# Designing a Minibinder for a TetR Family Regulator Domain, Mutant by Mutant

The target is the C-terminal domain of a TetR family transcriptional regulator from *Streptomyces*.

Target sequence: MVEELVAEAFTSATTAELNGLLPEAGTERENGCPLHILQRFFTLTSGTEFDNISKLWLNARNLSRYRPVLHDQVVNQELRWCGRIEEIIMQGVREQAFQCSDPWAAAVRILAVIDGISAYINTSADHRMAPLTDLARTIAEAELRLPSGTLRSS

Starting binder sequence: MSKKKREYRRQLVEMVNELFDLEQEIVYIEQNGDDPPDPKELYEKDLLKKAKDVVKIIKKYRKSDESDDDEEDLSEIEPFFEELD

Computed backbone of the complex, before any changes:
């Protein structure tokens, strides 16, 4: 009962953030094209506004070791976030903005990097050091065969 | 409009992190207790109260979303919240 409510609270928060950071195709509320969506995503996830989201995920993963219902929702949300990035990559490939032979694998690797940066942020006062700030963007550019700097928002 | 929706999202994340702080305390007692009096029942009552406050914020976020137009909502979680009434 209470455990299920805690898991649904997590799911609600991460779903709201997913829709804010990585809007679905065709919503018309955001900028629309895959390149712009990813540029905005990396800008927002490297800024201080993402710190509480990073903390939320770190806390959820730790608690999931002791709470099976929460664990299931953490896994489900991980898959939803990967799937949303996969969809954006696939659309970018269709529009010839990206080159990617395995969008799912790219999505998984991009989120793994962001998750790793999040853990570092939650343990270090210097989490904004330049190499970490660009790491997720750099990996994504390599995954999508984009020139260096293409995913920078200017 | 979108500033209000962004603020509700921020509040939701903060409240769920607070909810997790309570849950972490309960887990700590579970893992380190040598059969103490059962403080879990007290913490579970506090946890339930906090979860209901989260539901209130989710409802406000949903109303903010409806005023914009036909946006996707959080209907997949409504059954659990209706049980709480």
């Amino acid at each position: 009962m209470v455990e299920e409510l805690v898991a649904e609270a997590f799911t609600s928060a991460t779903t709201a953030e997913l829709n804010g950071l990585l809007p679905e195709a065709g919503t018309e509320r955001e900028n629309g094209c895959p390149l712009h969506i990813l540029q905005r995503f990396f800008t927002l996830t490297s800024g201080t506004e993402f710190d509480n989201i990073s903390k939320l995920w770190l806390n959820a993963r730790n608690l999931s070791r002791y709470r099976p219902v929460l664990h299931d929702q953490v896994v489900n949300q991980e898959l939803r976030w990967c799937g949303r990035i996969e969809e954006i990559i696939m659309q970018g490939v269709r529009e010839q903005a990206f080159q990617c032979s395995d969008p799912w694998a790219a999505a998984v690797r991009i989120l793994a990097v962001i998750d790793g940066i999040s853990a570092y942020i939650n343990t270090s006062a210097d989490h904004r050091m330049a190499p970490l700030t660009d790491l997720a963007r750099t990996i994504a550019e390599a995954e999508l065969r984009l020139p260096s700097g293409t995913l920078r928002s200017s | 409009m979108s500033k209000k929706k962004r603020e509700y999202r921020r509040q939701l994340v903060e409240m769920v992190n607070e909810l997790f702080d309570l849950e972490q305390e309960i887990v700590y007692i579970e893992q380190n207790g040598d059969d103490p009096p059962d403080p879990k029942e007290l913490y579970e009552k506090d946890l339930l109260k906090k979860a209901k406050d989260v539901v209130k914020i989710i409802k406000k976020y949903r109303k903010s979303d409806e005023s914009d137009d036909d946006e996707e909502d959080l209907s997949e979680i409504e059954p659990f919240f209706e049980e709480l009434d």

The structures here are computed models, and whether each change helps or hurts binding is likewise a computational prediction that no measurement has confirmed.

## 1. Leu12 and Val13, arginine and threonine

Following arginine in place of Leu12 and threonine in place of Val13, the complex with the target is predicted to be far less stable. Both positions are on the binder's helix 1. Leu12 rests against the target's Ala13, while Val13 sits among the target's Glu17, Asn52, Ile53 and Leu56. In the mutant, Arg12 makes only faint contact around Ala13, and Thr13 keeps just Asn52 and Ile53. A likely reason is the loss of greasy contact, though the pair can't be separated here. The starting design remains the best so far.

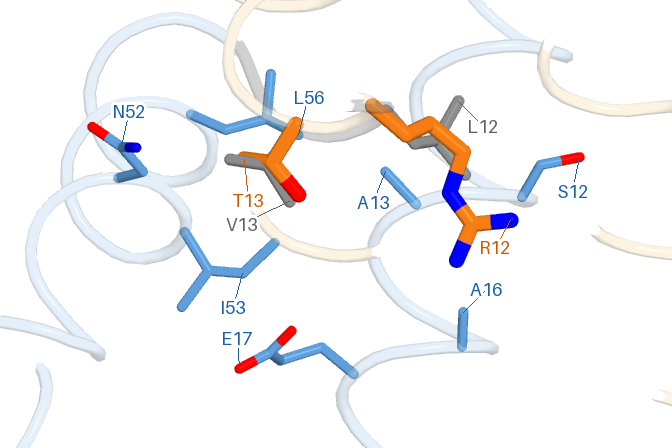
Arginine in place of Leu12 and threonine in place of Val13, with the old side chains in gray, the new ones in orange and the target's Ser12, Ala13, Ala16, Glu17, Asn52, Ile53 and Leu56 in blue. Here and below, any dashes link polar atoms that lie close in one sampled model; the description keeps to bonds found in a majority of the models.

## 2. Val13, tyrosine

Tyrosine in place of Val13 is worth a look, because it is predicted to impair binding to the target severely. On paper Tyr13 gains a good deal: contact with the target's Ala13 and hydrogen bonds to Glu17, both to its backbone and to its side chain. But it gives up Asn52 and Leu56, and the binder's neighboring Arg9 loses its salt bridge with that same Glu17. Tyrosine is much larger than valine, so it is probably too bulky for this spot. The starting design stays in place.

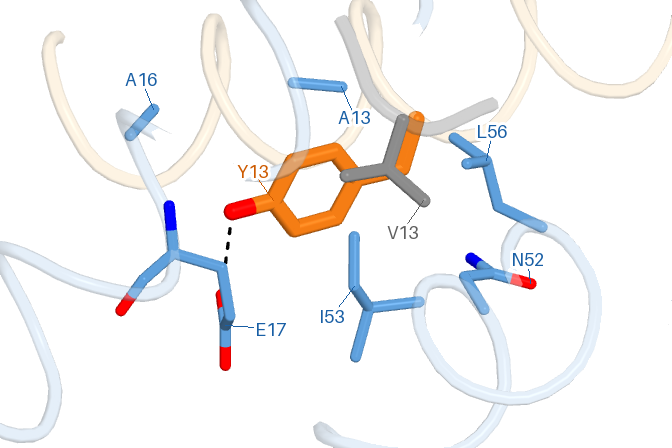
Tyrosine in place of Val13, shown with the target's Ala13, Ala16, Glu17, Asn52, Ile53 and Leu56.

## 3. Glu30, tyrosine

With tyrosine in place of Glu30, binding is predicted to weaken greatly. Glu30 lies further along helix 1, where its negative charge pairs with the target's positively charged Arg67. Tyr30 finds no lasting contact with the target at all. The binder's Gln31 picks up a hydrogen bond to the target's Tyr66, but Val13 and Glu23 each lose a contact. The missing charge pair is the plausible cause. The starting design is still the best so far.

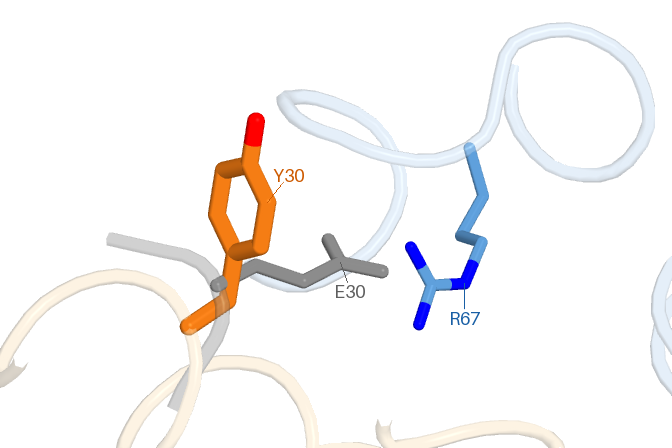
Tyrosine in place of Glu30, shown with the target's Arg67.

## 4. Glu23 and Ile58, valine and histidine

Introducing valine in place of Glu23 and histidine in place of Ile58 into the binder is predicted to lower its affinity for the target by a wide margin. Glu23, on helix 1, touches the target's Leu63 and forms a salt bridge with Arg67. Ile58, on helix 2, sits against the target's Ser12. The model doesn't place either new side chain reliably, so the contacts can't say which replacement does the harm, or how. Neither is kept.

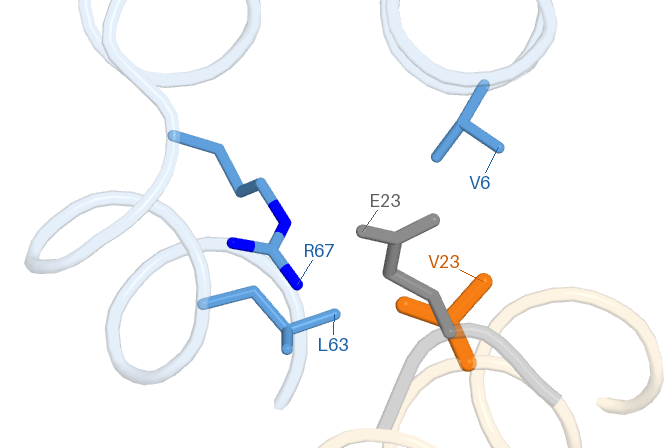
Valine in place of Glu23, shown with the target's Val6, Leu63 and Arg67.

## 5. Val27, glycine

For glycine in place of Val27, the predicted effect on binding is strongly unfavorable. Val27 is a helix 1 residue that lies against the target's Tyr66. Glycine has no side chain to offer, and all that remains is a slight brush with the target's Arg67. The binder's Leu48, over on helix 2, also loses its contact with the target's Val2. The simplest inference is that the missing bulk matters. The starting design carries on unchanged.

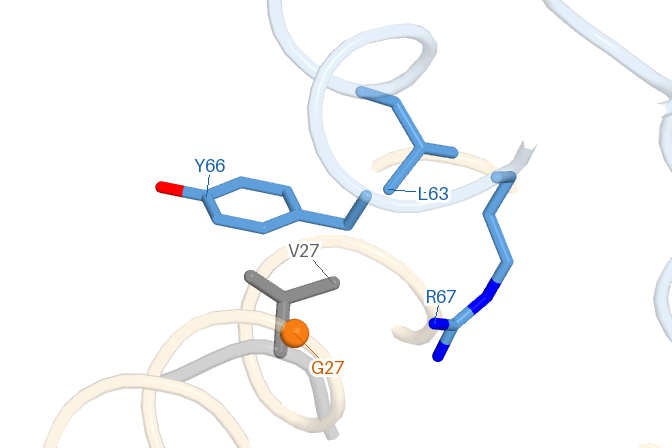
Glycine in place of Val27, shown with the target's Leu63, Tyr66 and Arg67.

## 6. Val27, methionine

Set against the best design so far, methionine in place of Val27 is predicted to underperform it, though less drastically than glycine does. Met27 keeps the contact with the target's Tyr66 and adds Leu63. Meanwhile, the binder's Leu19 lets go of Val6 and Gln31 lets go of Tyr66. Perhaps the longer side chain crowds its surroundings, so that one new contact costs two others. Valine stays at 27.

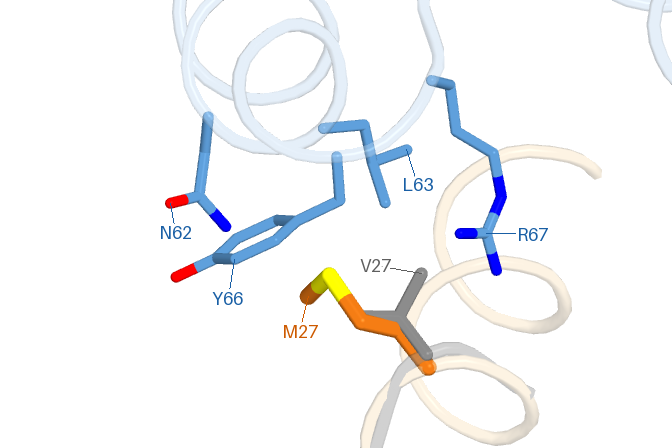
Methionine in place of Val27, shown with the target's Asn62, Leu63, Tyr66 and Arg67.

## 7. Leu47 and Ala51, aspartate and tyrosine

Following aspartate in place of Leu47 and tyrosine in place of Ala51, the complex is predicted to be less stable. Both residues are on helix 2. Leu47 covers the target's Val2 and Val6, and Ala51 meets Leu5. Asp47 holds on to neither valine, and Tyr51 only grazes Leu5. A new salt bridge between the binder's Arg6 and the target's Glu49 doesn't make up the difference. A charged group facing two valines is a reasonable suspect, but the mutant doesn't isolate it. Both replacements are dropped.

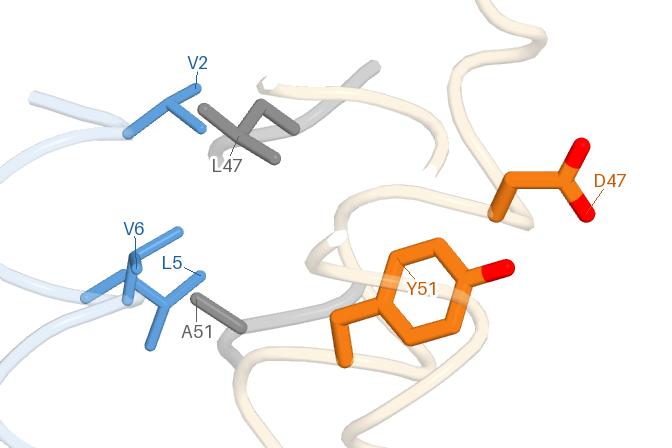
Aspartate in place of Leu47 and tyrosine in place of Ala51, shown with the target's Val2, Leu5 and Val6.

## 8. Glu23, glutamine

Glutamine in place of Glu23 is worth a look, because it is predicted to improve binding to the target. Gln23 still touches the target's Leu63 and Arg67, but without a charge it can't keep the salt bridge to Arg67. Small contacts appear elsewhere on helix 1: Leu12 with Ser12, Val16 with Phe10 and Val27 with Leu63. The contacts don't fully explain the gain; one possibility is that a neutral polar group sits more easily beside Leu63. Gln23 is carried forward in the new best design so far.

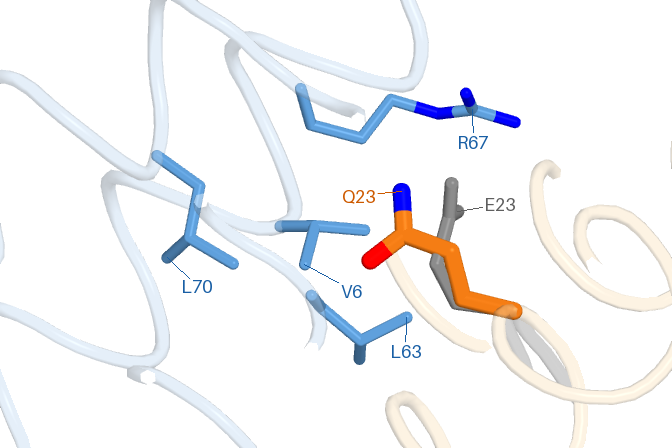
Glutamine in place of Glu23, shown with the target's Val6, Leu63, Arg67 and Leu70.

## 9. Leu47, lysine

With lysine in place of Leu47, binding is predicted to weaken greatly. This time the position is tested alone. Lys47 has no stable contact with the target, so the cover over Val2 and Val6 is gone. Other binder residues gain something, including a salt bridge from Lys59 to the target's Glu8, but Leu12 loses both of its contacts. A positive charge is probably a poor partner for two valines. The design with Gln23 remains the best so far.

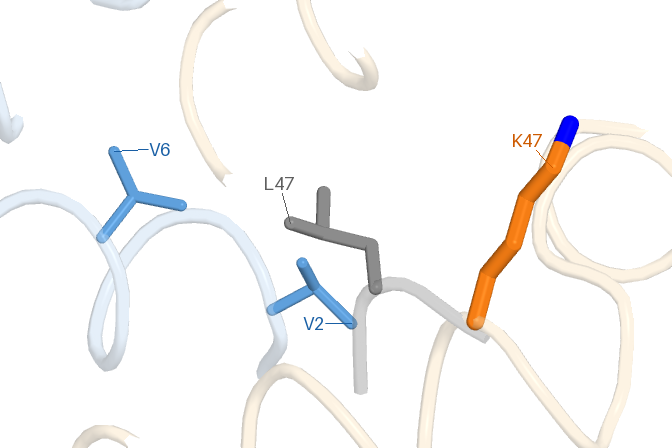
Lysine in place of Leu47, shown with the target's Val2 and Val6.

## 10. Leu12 and Val13, lysine and glutamate

Introducing lysine in place of Leu12 and glutamate in place of Val13 into the binder is predicted to lower its affinity for the target sharply. The model gives no dependable position for either side chain, so there are no new contacts to interpret. One inference is that Glu13 would bring a negative charge close to the target's own Glu17, but Lys12 changes at the same time. Leucine and valine stay.

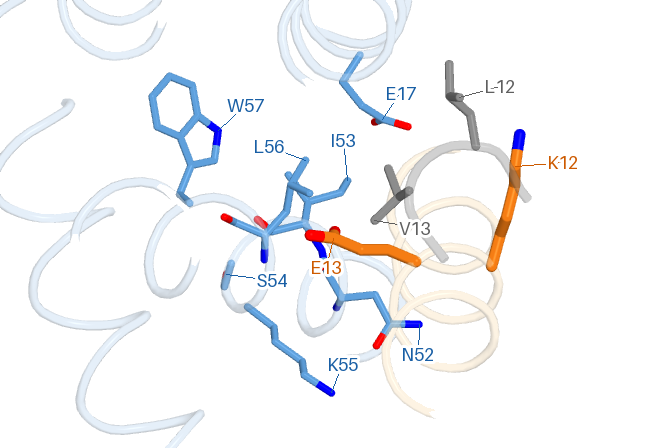
Lysine in place of Leu12 and glutamate in place of Val13, laid onto the earlier design's pose, with the target's Glu17, Asn52, Ile53, Ser54, Lys55, Leu56 and Trp57.

## 11. Gln24, glutamate

For glutamate in place of Gln24, the predicted effect on binding is close to nil. The residue, on helix 1, touches the target's Leu63 before and after. Around it, Leu12 loses its contacts with Ser12 and Ala13, while the backbone of the binder's Arg10 gains a hydrogen bond to Asn52. Glutamate and glutamine are nearly the same size, which may be why the swap matters so little. Gln24 is retained.

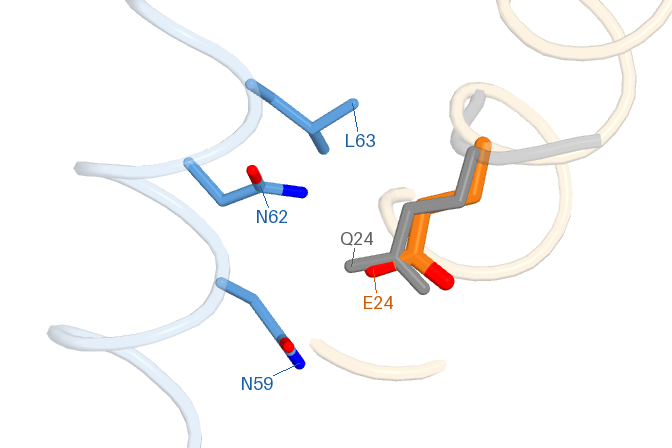
Glutamate in place of Gln24, shown with the target's Asn59, Asn62 and Leu63.

## 12. Leu47, arginine

Set against the best design so far, arginine in place of Leu47 is predicted to fall far behind. That is instructive, because Arg47 still reaches the target's Val2 and Val6 and even forms a salt bridge with Glu3. It also brings its positive charge near the target's Arg67, which should be repulsive. As with lysine, the likely trouble is a charge where a greasy side chain fits. Leu47 stays.

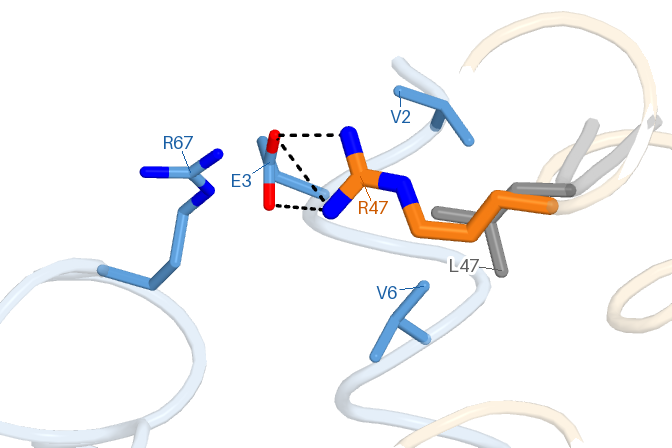
Arginine in place of Leu47, shown with the target's Val2, Glu3, Val6 and Arg67.

## 13. Leu12 and Val13, threonine and lysine

Following threonine in place of Leu12 and lysine in place of Val13, the complex is predicted to be far less stable. Thr12 loses hold of the target's Ser12 and Ala13. Lys13 keeps Glu17, Asn52 and Leu56 and adds a salt bridge with Glu17, but gives up Ile53. The new charge pair evidently doesn't rescue the predicted binding, perhaps because greasy contact is lost at both positions. The best design so far is unchanged.

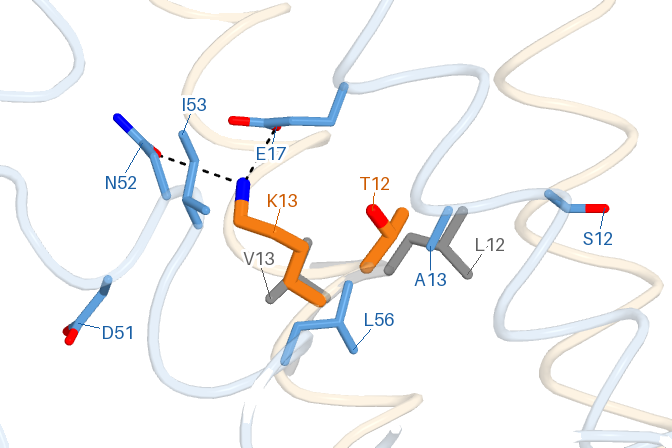
Threonine in place of Leu12 and lysine in place of Val13, shown with the target's Ser12, Ala13, Glu17, Asp51, Asn52, Ile53 and Leu56.

## 14. Gln24 and Leu48, serine and methionine

The pairing of serine in place of Gln24 with methionine in place of Leu48 is worth a look, because it is predicted to leave binding about where it was. The shorter Ser24 hardly reaches the target's Leu63. On helix 2, Met48 keeps Val2 and adds Met1 and Leu5. A loss at one site may offset a gain at the other, but the pair can't show that. Neither replacement is adopted.

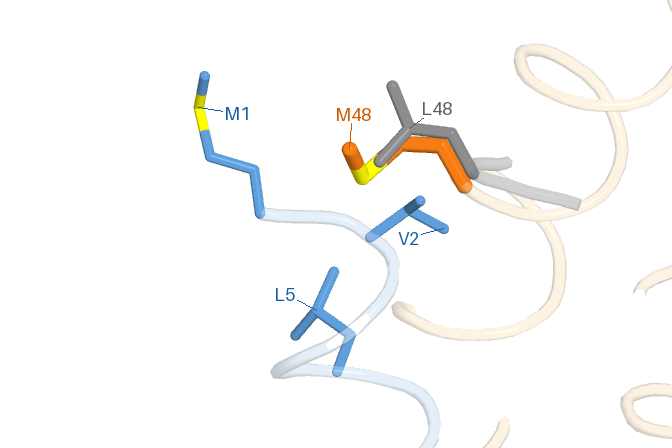
Methionine in place of Leu48, shown with the target's Met1, Val2 and Leu5.

## 15. Arg62, lysine

With lysine in place of Arg62, binding is predicted to hold steady. Arg62, on helix 2, forms a hydrogen bond to the target's Ser12, and Lys62 makes only passing contact there. The positive charge is the same, and this hydrogen bond seems to contribute little. Arg62 is kept.

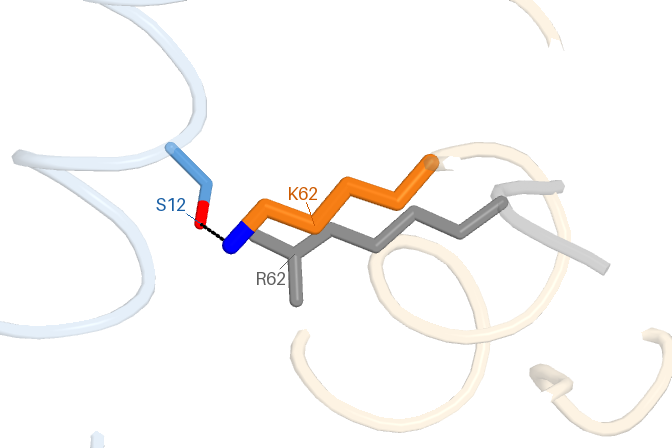
Lysine in place of Arg62, shown with the target's Ser12.

## 16. Lys4 and Val55, valine and isoleucine

Introducing valine in place of Lys4 and isoleucine in place of Val55 into the binder is predicted to raise its affinity for the target. Residue 4, on helix 1, has no lasting contact with the target in either version. On helix 2, Ile55 keeps Val55's contacts with Leu5 and Glu8 and adds Ala9. The slightly larger greasy side chain may account for the gain, though Val4 can't be ruled out. Both are carried forward.

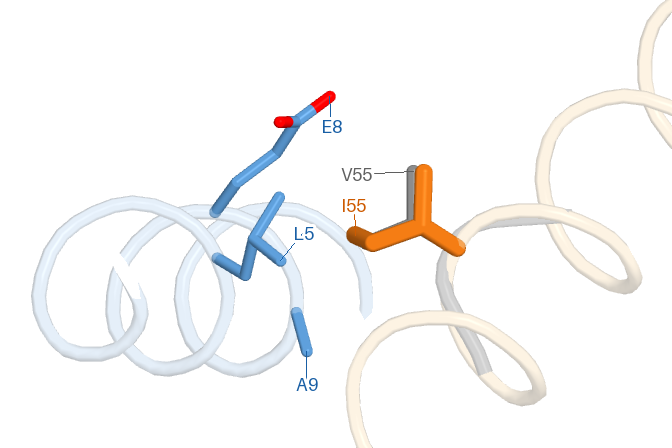
Isoleucine in place of Val55, shown with the target's Leu5, Glu8 and Ala9.

## The best design overall

The last mutant is the best overall. It carries Val4, Gln23 and Ile55, and its predicted binding is far better than the starting design's.

Final binder sequence: MSKVKREYRRQLVEMVNELFDLQQEIVYIEQNGDDPPDPKELYEKDLLKKAKDVIKIIKKYRKSDESDDDEEDLSEIEPFFEELD

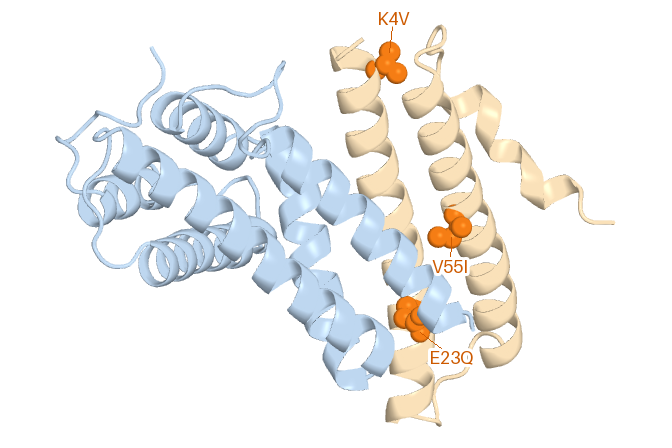
The whole final complex, with the target in pale blue, the binder in pale orange and the side chains that differ from the start as orange spheres.

## What this target wants from a binder

The predictions favor a greasy core with charges placed around it. On helix 2, position 47 calls for leucine against the target's Val2 and Val6: lysine and arginine each fail there alone, and aspartate fails alongside another change. Isoleucine at 55 looks promising against Leu5, Glu8 and Ala9, with the doubt that it arrived together with Val4.

On helix 1, valine suits position 27, facing Tyr66; glycine is too small, and methionine is no improvement. Valine also suits 13, where tyrosine alone does badly. Keeping leucine at 12 is sensible, but its replacements were always paired with changes at 13, so its own share is unknown.

Charge helps where it has a partner. Glutamate at 30 pairs with the target's Arg67, and tyrosine can't stand in for it. At 23, next to the same arginine, neutral glutamine is preferred to glutamate, so an extra salt bridge isn't always a gain.

Positions 24 and 62 are forgiving and offer room for other design goals. Phe20 and Asn17 make many contacts in the final model, but neither was varied, so their importance is untested. Above all, avoid putting charge against the target's valines, and don't judge a replacement by its new contacts alone.